Interviewer: The target is the bacterial IS66 family insertion sequence element accessory protein TnpB.

Target sequence: MFNFSSSLRIYLCVDPTDMRKAFNGLYAIAKHQLDLNPMDGSLFLFANRRRDRVKLLYWDGTGFWVLAMRLEKGTFWWPGRTEANHTKWS

Starting minibinder: MRIYQPRYDDDRLVFTVELRDRNKRVSEFYVEAERSGLNGDEEERLEKVAELFEEVIEKLARLLQ

Predicted complex (target, then binder):
């Protein structure tokens, strides 16, 4: 049985992100702010300051996907900034 | 947590997610994923992407406070 979670590279952007950003804006964060490759099949997660909205950027080999989620109640725990502006999630 | 079968609508995948917290149902919300561009063999790709995003939504649910 293959386990997709063990093969995923997921990065969380620790600084708050403006949730009005979409394809180009999130690409620019991953590429230019995080200094990562938005097109290598990694998943990039972004949250607003309240941590009740999350967006995901994903390159599927032929195009980008943006996934958007908003909680009605509660917040997500999100890593705080220590030294890096992103955290790899395993 | 319960994630219902996603719908595909105008190049978007829409997931309906039901959350339970402790002893009771807490909320229901939608997750939308949109793709840039269009391609011919989208059905197989959509199924794979939907499975991937369902896994990611489950992981994100573990971060709920």
């Amino acid at each position: 049985m293959f386990n997709f979670s063990s093969s995923l590279r997921i990065y969380l952007c620790v600084d708050p992100t403006d949730m009005r950003k979409a394809f180009n804006g999130l690409y620019a964060i991953a590429k230019h702010q995080l200094d990562l490759n938005p097109m290598d099949g990694s998943l990039f997660l972004f949250a607003n300051r309240r941590r009740d909205r999350v967006k995901l950027l994903y390159w599927d080999g032929t195009g980008f996907w943006v996934l958007a989620m908003r909680l009605e109640k509660g917040t997500f725990w999100w890593p705080g900034r220590t030294e890096a502006n992103h955290t790899k999630w395993s | 947590m319960r994630i219902y079968q996603p719908r595909y609508d105008d190049d978007r995948l829409v997931f309906t997610v039901e959350l339970r917290d402790r002893n009771k149902r807490v909320s229901e919300f939608y997750v939308e994923a949109e793709r840039s561009g269009l391609n011919g063999d989208e059905e197989e790709r959509l199924e794979k992407v939907a499975e991937l995003f369902e896994e990611v939504i489950e992981k994100l649910a573990r971060l709920l406070q």

Designer: All structures and binding effects here are predictions, not measurements, and may be mistaken.

Interviewer: Which way does affinity move with methionine in place of the binder's Val31 and leucine in place of its Val56?

Designer: Downward, by prediction. On strand 3, Met31 keeps target Met69 but loses Leu67. In the helix, the new leucine trades target Leu43 for Phe4 and Leu45, and nearby binder residues lose contacts too. The larger side chains may disturb the fit.

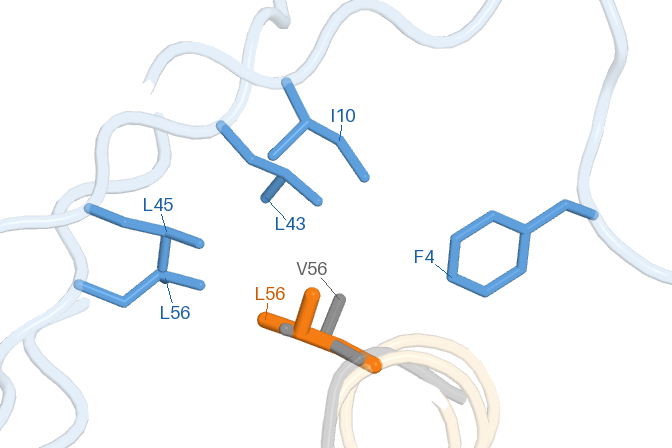
Leucine in place of Val56 near target Phe4, Leu43 and Leu45, with the old side chain gray, the new orange and target residues blue. Here and below, any dashes link polar atoms that lie close in one sampled model; the description keeps to bonds found in a majority of the models.

Interviewer: Would binding suffer with asparagine in place of Leu52 and isoleucine in place of Phe53?

Designer: Yes, predicted binding suffers badly, and no reliable pose emerges. These helix residues originally cover target Leu8, Leu43, Leu56, Tyr58, Trp65 and Leu67. A polar amide and a smaller, branched side chain probably cover that greasy surface poorly.

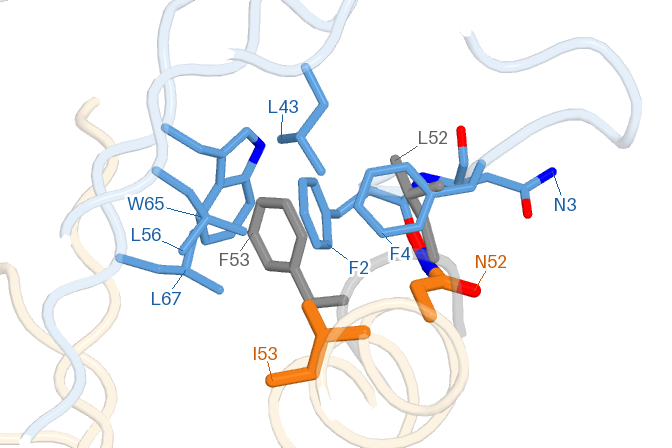
Asparagine in place of Leu52 and isoleucine in place of Phe53, with target Leu43, Leu56 and Trp65.

Interviewer: Is threonine in place of Asn39, with isoleucine in place of Val56, bad news?

Designer: Neither good nor bad: predicted binding is about the same, so the starting sequence remains the working design. Loop position 39 makes no lasting contact either way. Ile56 keeps target Leu43 and Leu56 and adds Ile10, without evident benefit.

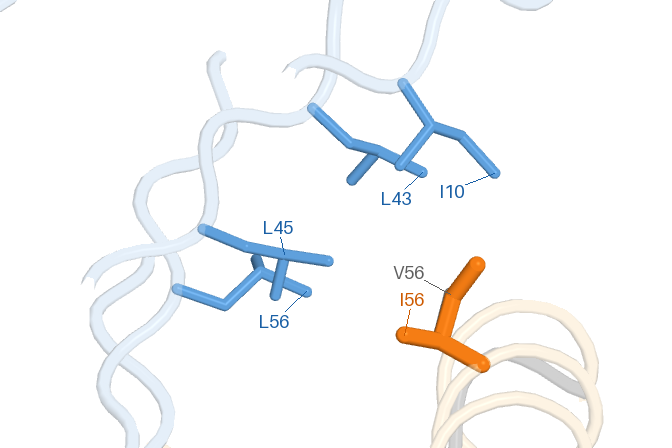
Isoleucine in place of Val56, with target Ile10, Leu43 and Leu56.

Interviewer: Is binding preserved with tyrosine in place of Val56 and isoleucine in place of Leu60?

Designer: No, it is predicted to fall sharply, and the binder's placement becomes uncertain. The original helix residues lie against target Leu43, Leu45, Val54 and Leu56. Tyrosine may be too bulky for this aliphatic patch, and isoleucine's branching may also fit poorly.

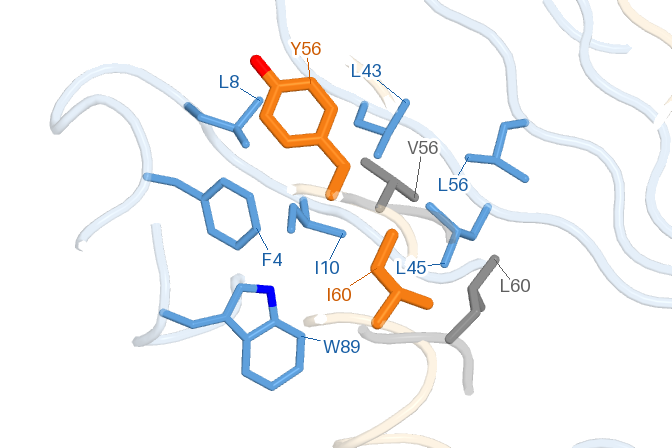
Tyrosine in place of Val56 and isoleucine in place of Leu60, with target Leu43, Leu45 and Leu56.

Interviewer: Does glutamine in place of Asn39, with aspartate in place of Glu51, improve binding?

Designer: No, modelled binding is about level, and neither mutation is kept. Gln39 only grazes target Thr62, while helix position 51 stays acidic and has no steady partner. Little changes at the interface.

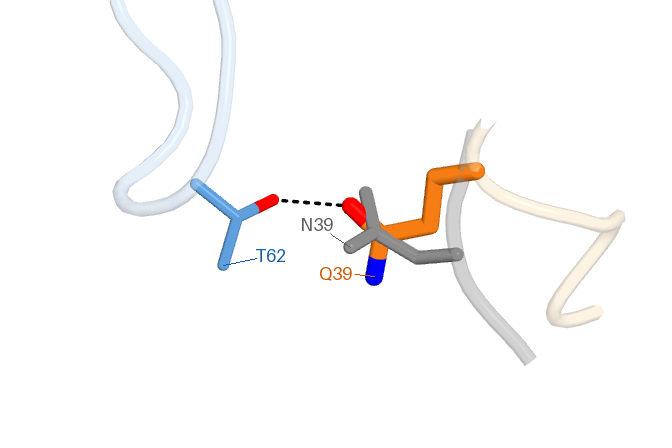
Glutamine in place of Asn39, with target Thr62.

Interviewer: Would aspartate in place of Glu55 and glutamine in place of Leu60 be preferred over the working design?

Designer: No, the working design is expected to bind far better, and the variant has no dependable pose. Glu55 originally rests on target Ser5 and Leu8, and binder Leu60 on target Leu45 and Val54. Burying glutamine there is probably costly, and aspartate also favors helices less than glutamate does.

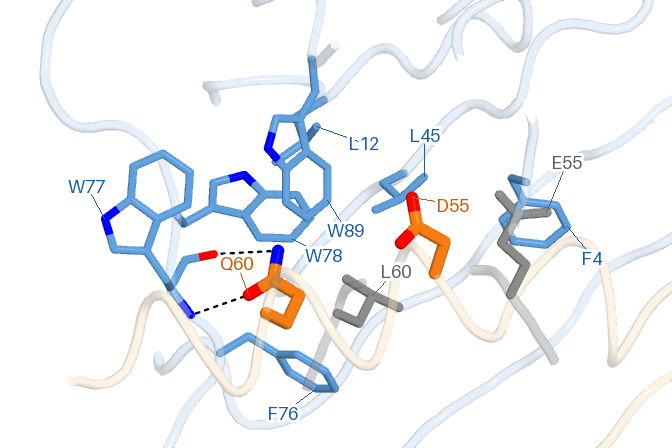
Aspartate in place of Glu55 and glutamine in place of Leu60, with target Phe4, Leu45 and Trp89.

Interviewer: Where does affinity go with tyrosine in place of Glu34 and leucine in place of Arg35?

Designer: The prediction is downward. On strand 3, Tyr34 retains the backbone hydrogen bond with target Val66 but loses Phe23. Leu35 still touches target Trp65, but cannot make arginine's salt bridge to Asp60 or hydrogen bond to Thr62. A new bridge from binder Arg45 to target Asp60 apparently fails to compensate.

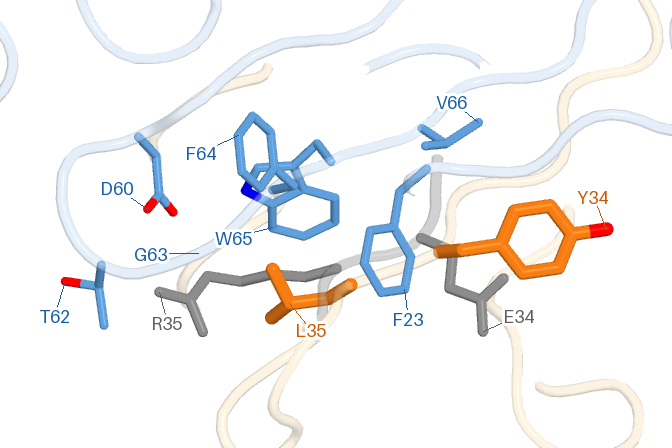
Tyrosine in place of Glu34 and leucine in place of Arg35, with target Phe23, Asp60, Thr62 and Trp65.

Interviewer: Would methionine in place of both Phe53 and Leu60 hurt binding?

Designer: Yes, computed binding weakens. Met60 reaches more of the target, adding Met69, Phe76 and Trp89. Met53, however, keeps only target Leu67, losing Leu56, Tyr58 and Trp65, and binder Arg35 loses its polar contacts. A flexible chain may be a poor substitute for the broad ring.

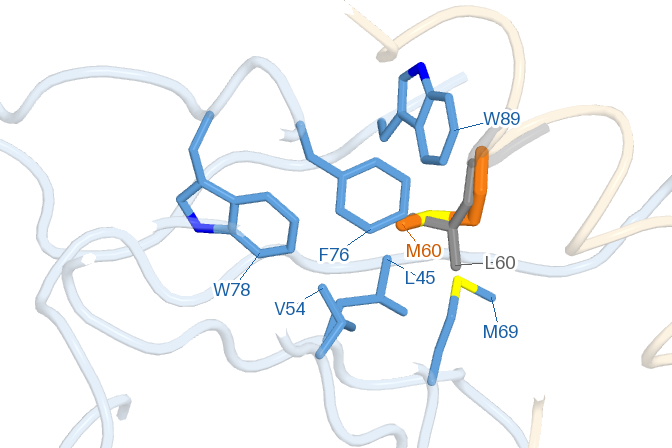
Methionine in place of Leu60, with target Met69, Phe76 and Trp89.

Interviewer: Is it bad news to put aspartate in place of Phe29 and arginine in place of Ile57?

Designer: Yes, very bad for predicted binding, with no trustworthy pose. Phe29 on strand 3 and Ile57 in the helix both meet target Met69, and the ring also meets Leu71. Charged groups would probably shed water there with little in return.

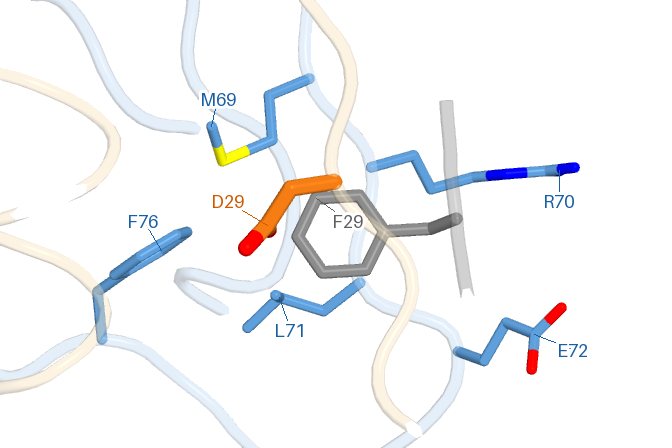
Aspartate in place of Phe29, overlaid on the earlier design's pose, with target Met69 and Leu71.

Interviewer: Does binding hold up with phenylalanine in place of Leu19 and tryptophan in place of Phe53?

Designer: No, it is predicted to drop. Position 19, on strand 2, has no steady contact before or after. Trp53 retains target Leu56 and Leu67 but loses Tyr58 and Trp65, suggesting that ring shape matters more here than added size.

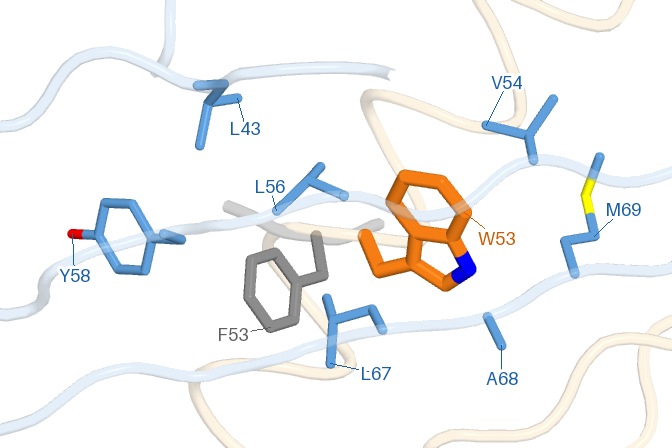
Tryptophan in place of Phe53, with target Leu56, Tyr58 and Leu67.

Interviewer: Is histidine in place of Ser27, with isoleucine in place of Val56, an improvement?

Designer: No, expected binding is essentially unchanged, so the working design stays. Position 27 on strand 3 finds no lasting partner. Ile56 again adds target Ile10, while binder Glu55 loses target Leu8. Isoleucine seems tolerated, perhaps because it branches like valine.

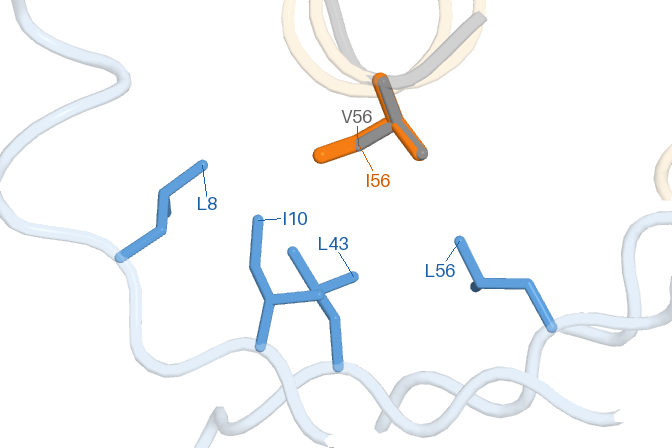
Isoleucine in place of Val56, with target Leu8, Ile10, Leu43 and Leu56.

Interviewer: Would arginine in place of Glu28 and glutamate in place of Tyr30 be preferred?

Designer: Yes, this is predicted to bind better and becomes the working design. On strand 3, position 28 only brushes target Glu72 before and after, and position 30 loses a faint touch on target Ala68. Reversing the charge near Glu72 might help, but binder Arg25 also nears the like-charged target Lys73. The contacts don't really explain the gain.

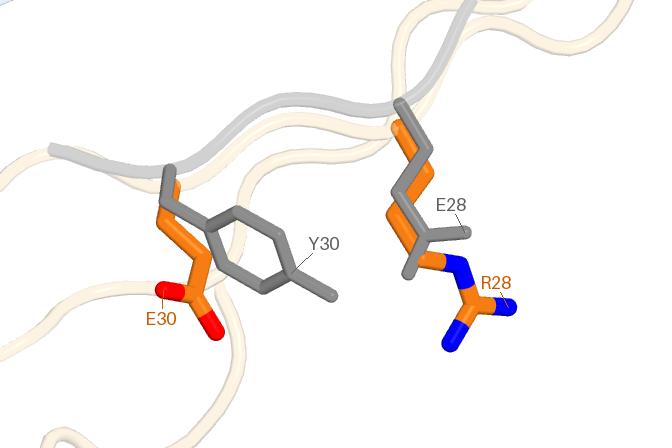
Arginine in place of Glu28 and glutamate in place of Tyr30, with no target residue close enough to draw.

Interviewer: Which direction does affinity take with lysine in place of Arg45 and leucine in place of Val49?

Designer: Downward, as modelled. In the helix, Lys45 swaps a hydrogen bond to target Asp60's backbone for a salt bridge with that residue and a hydrogen bond to Thr62. Leu49 still meets target Trp65, but binder Phe53 loses target Leu56 and Tyr58. The leucine may be crowding its neighbor.

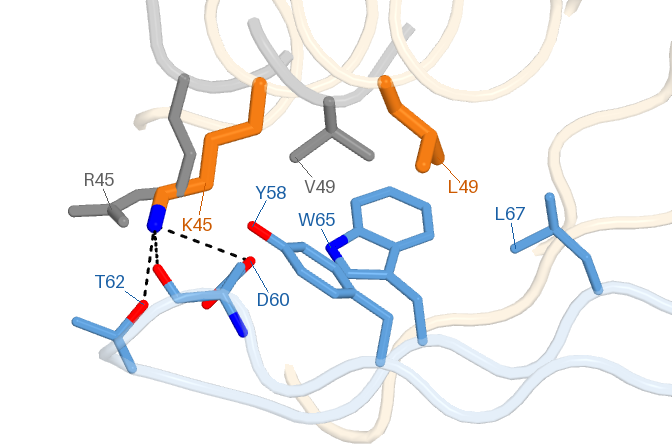
Lysine in place of Arg45 and leucine in place of Val49, with target Tyr58, Asp60, Thr62 and Trp65.

Interviewer: Would binding suffer with leucine in place of both Phe29 and Ala61?

Designer: No, predicted binding actually improves, and both mutations join the working design. Leu29 keeps target Met69 but gives up Leu71. Late in the helix, Leu61 lightly touches target Met69 and Phe76, where alanine has no steady contact. The pair may fit better around that methionine, though such small contacts leave the cause unclear.

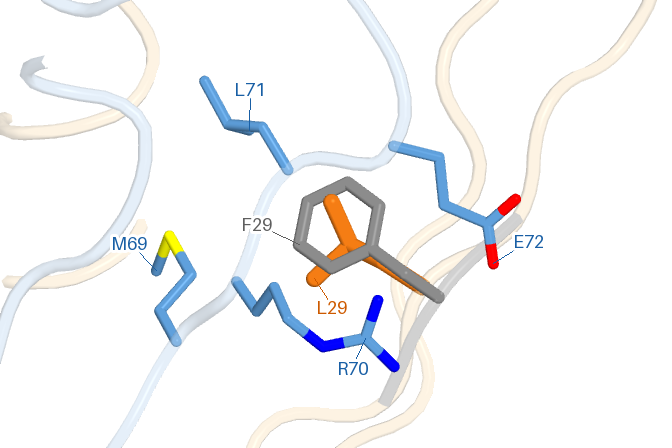
Leucine in place of Phe29, with target Met69 and Leu71.

Interviewer: Is aspartate in place of Ser36, with alanine in place of Leu64, bad news?

Designer: No, it's good news for computed binding, and both loop mutations are kept. Asp36 retains target Phe23 and the backbone pairing with Phe64, though serine's additional hydrogen bond goes. Ala64 keeps target Phe76 and loses Leu71. The helix gains contacts with target Phe4, Leu45 and Met69 while losing Ile10 and Val54, so repacking may explain the gain.

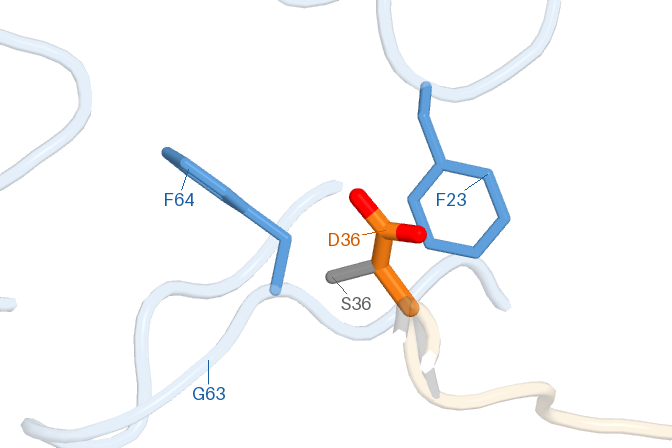
Aspartate in place of Ser36, with target Phe23, Gly63 and Phe64.

Interviewer: Is binding preserved with leucine in place of Ala33 and valine in place of Ile57?

Designer: No, the prediction is a large loss, and the pose shifts. Leu33 keeps target Trp65 but trades Leu67 for Gly63, while Val57 adds target Met69. The backbone bond to target Ala68 passes from binder Glu32 to Glu30. That suggests strand 3 slips along its partner, possibly because leucine overfills alanine's space.

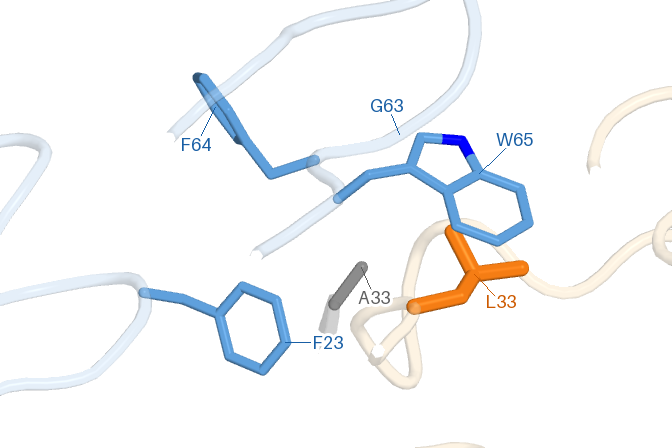
Leucine in place of Ala33, with the old binder overlaid on the new pose beside target Gly63 and Trp65.

Interviewer: Does phenylalanine in place of Glu42, with leucine in place of Val49, represent an improvement?

Designer: No, a large predicted regression. Loop position 42 goes from no steady contact to skimming target Trp65, so the ring probably stays largely exposed. Leu49 adds target Tyr58, but binder Arg45 and Val56 lose target Asp60 and Leu45, respectively.

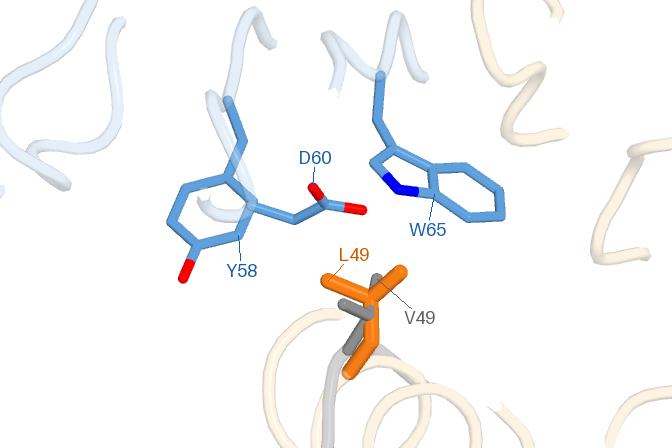
Leucine in place of Val49, with target Tyr58, Asp60 and Trp65.

Interviewer: Would leucine in place of Val49 and arginine in place of Lys59 beat the working design?

Designer: No, the working design is expected to bind far better. In the helix, Arg59 lies against target Trp89 as lysine does. Leu49 again adds target Tyr58 while binder Arg45 loses target Asp60. Crowding is plausible, but these changes hardly explain so large a drop.

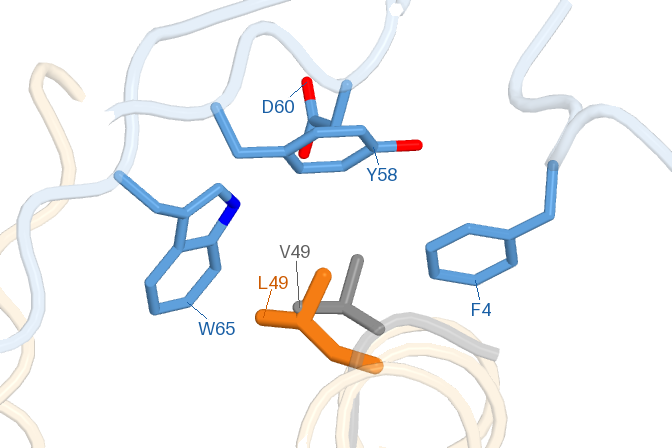
Leucine in place of Val49, with target Phe4, Tyr58, Asp60 and Trp65.

Interviewer: Which design comes out best overall?

Designer: The one carrying Arg28, Leu29, Glu30, Asp36, Leu61 and Ala64. It is predicted to bind far better than the start, with a confidently modelled interface.

Final sequence: MRIYQPRYDDDRLVFTVELRDRNKRVSRLEVEAERDGLNGDEEERLEKVAELFEEVIEKLLRLAQ

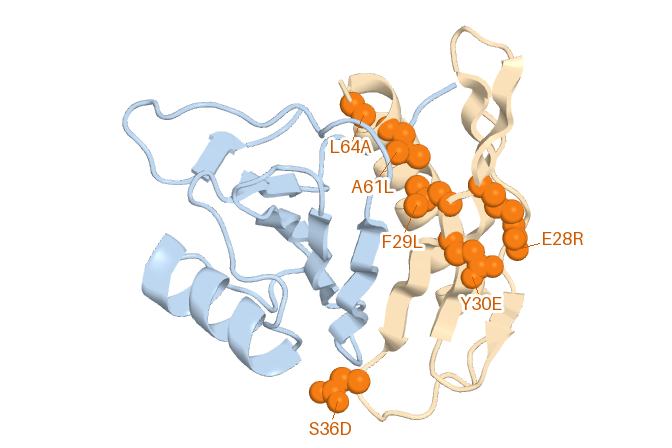
The final complex, with the target pale blue, the binder pale orange and side chains that differ from the start as orange spheres.

Interviewer: What does this target want from a binder?

Designer: The predictions favor a paired strand beside a closely fitting hydrophobic helix. Binder positions 32, 34 and 36 make backbone hydrogen bonds with target Ala68, Val66 and Phe64. Along that strand, the favored side chains are valine at 31, a small alanine at 33, and arginine at 35 to reach target Asp60, Thr62 and Trp65.

In the helix, they favor Val49 against target Trp65, leucines at 52 and 60, phenylalanine at 53, and valine or isoleucine at 56. The predicted gains lie around this core and come as pairs, so no single mutation earns the credit: Arg28 with Glu30, Leu29 with Leu61, and Asp36 with Ala64.

The losses also come from paired mutations, but they argue against polar or charged groups at binder positions 29, 52, 57 and 60, against replacing Phe53, and against leucine at 33 or 49 and leucine or tyrosine at 56. In the core, a close fit appears to matter more than extra bulk.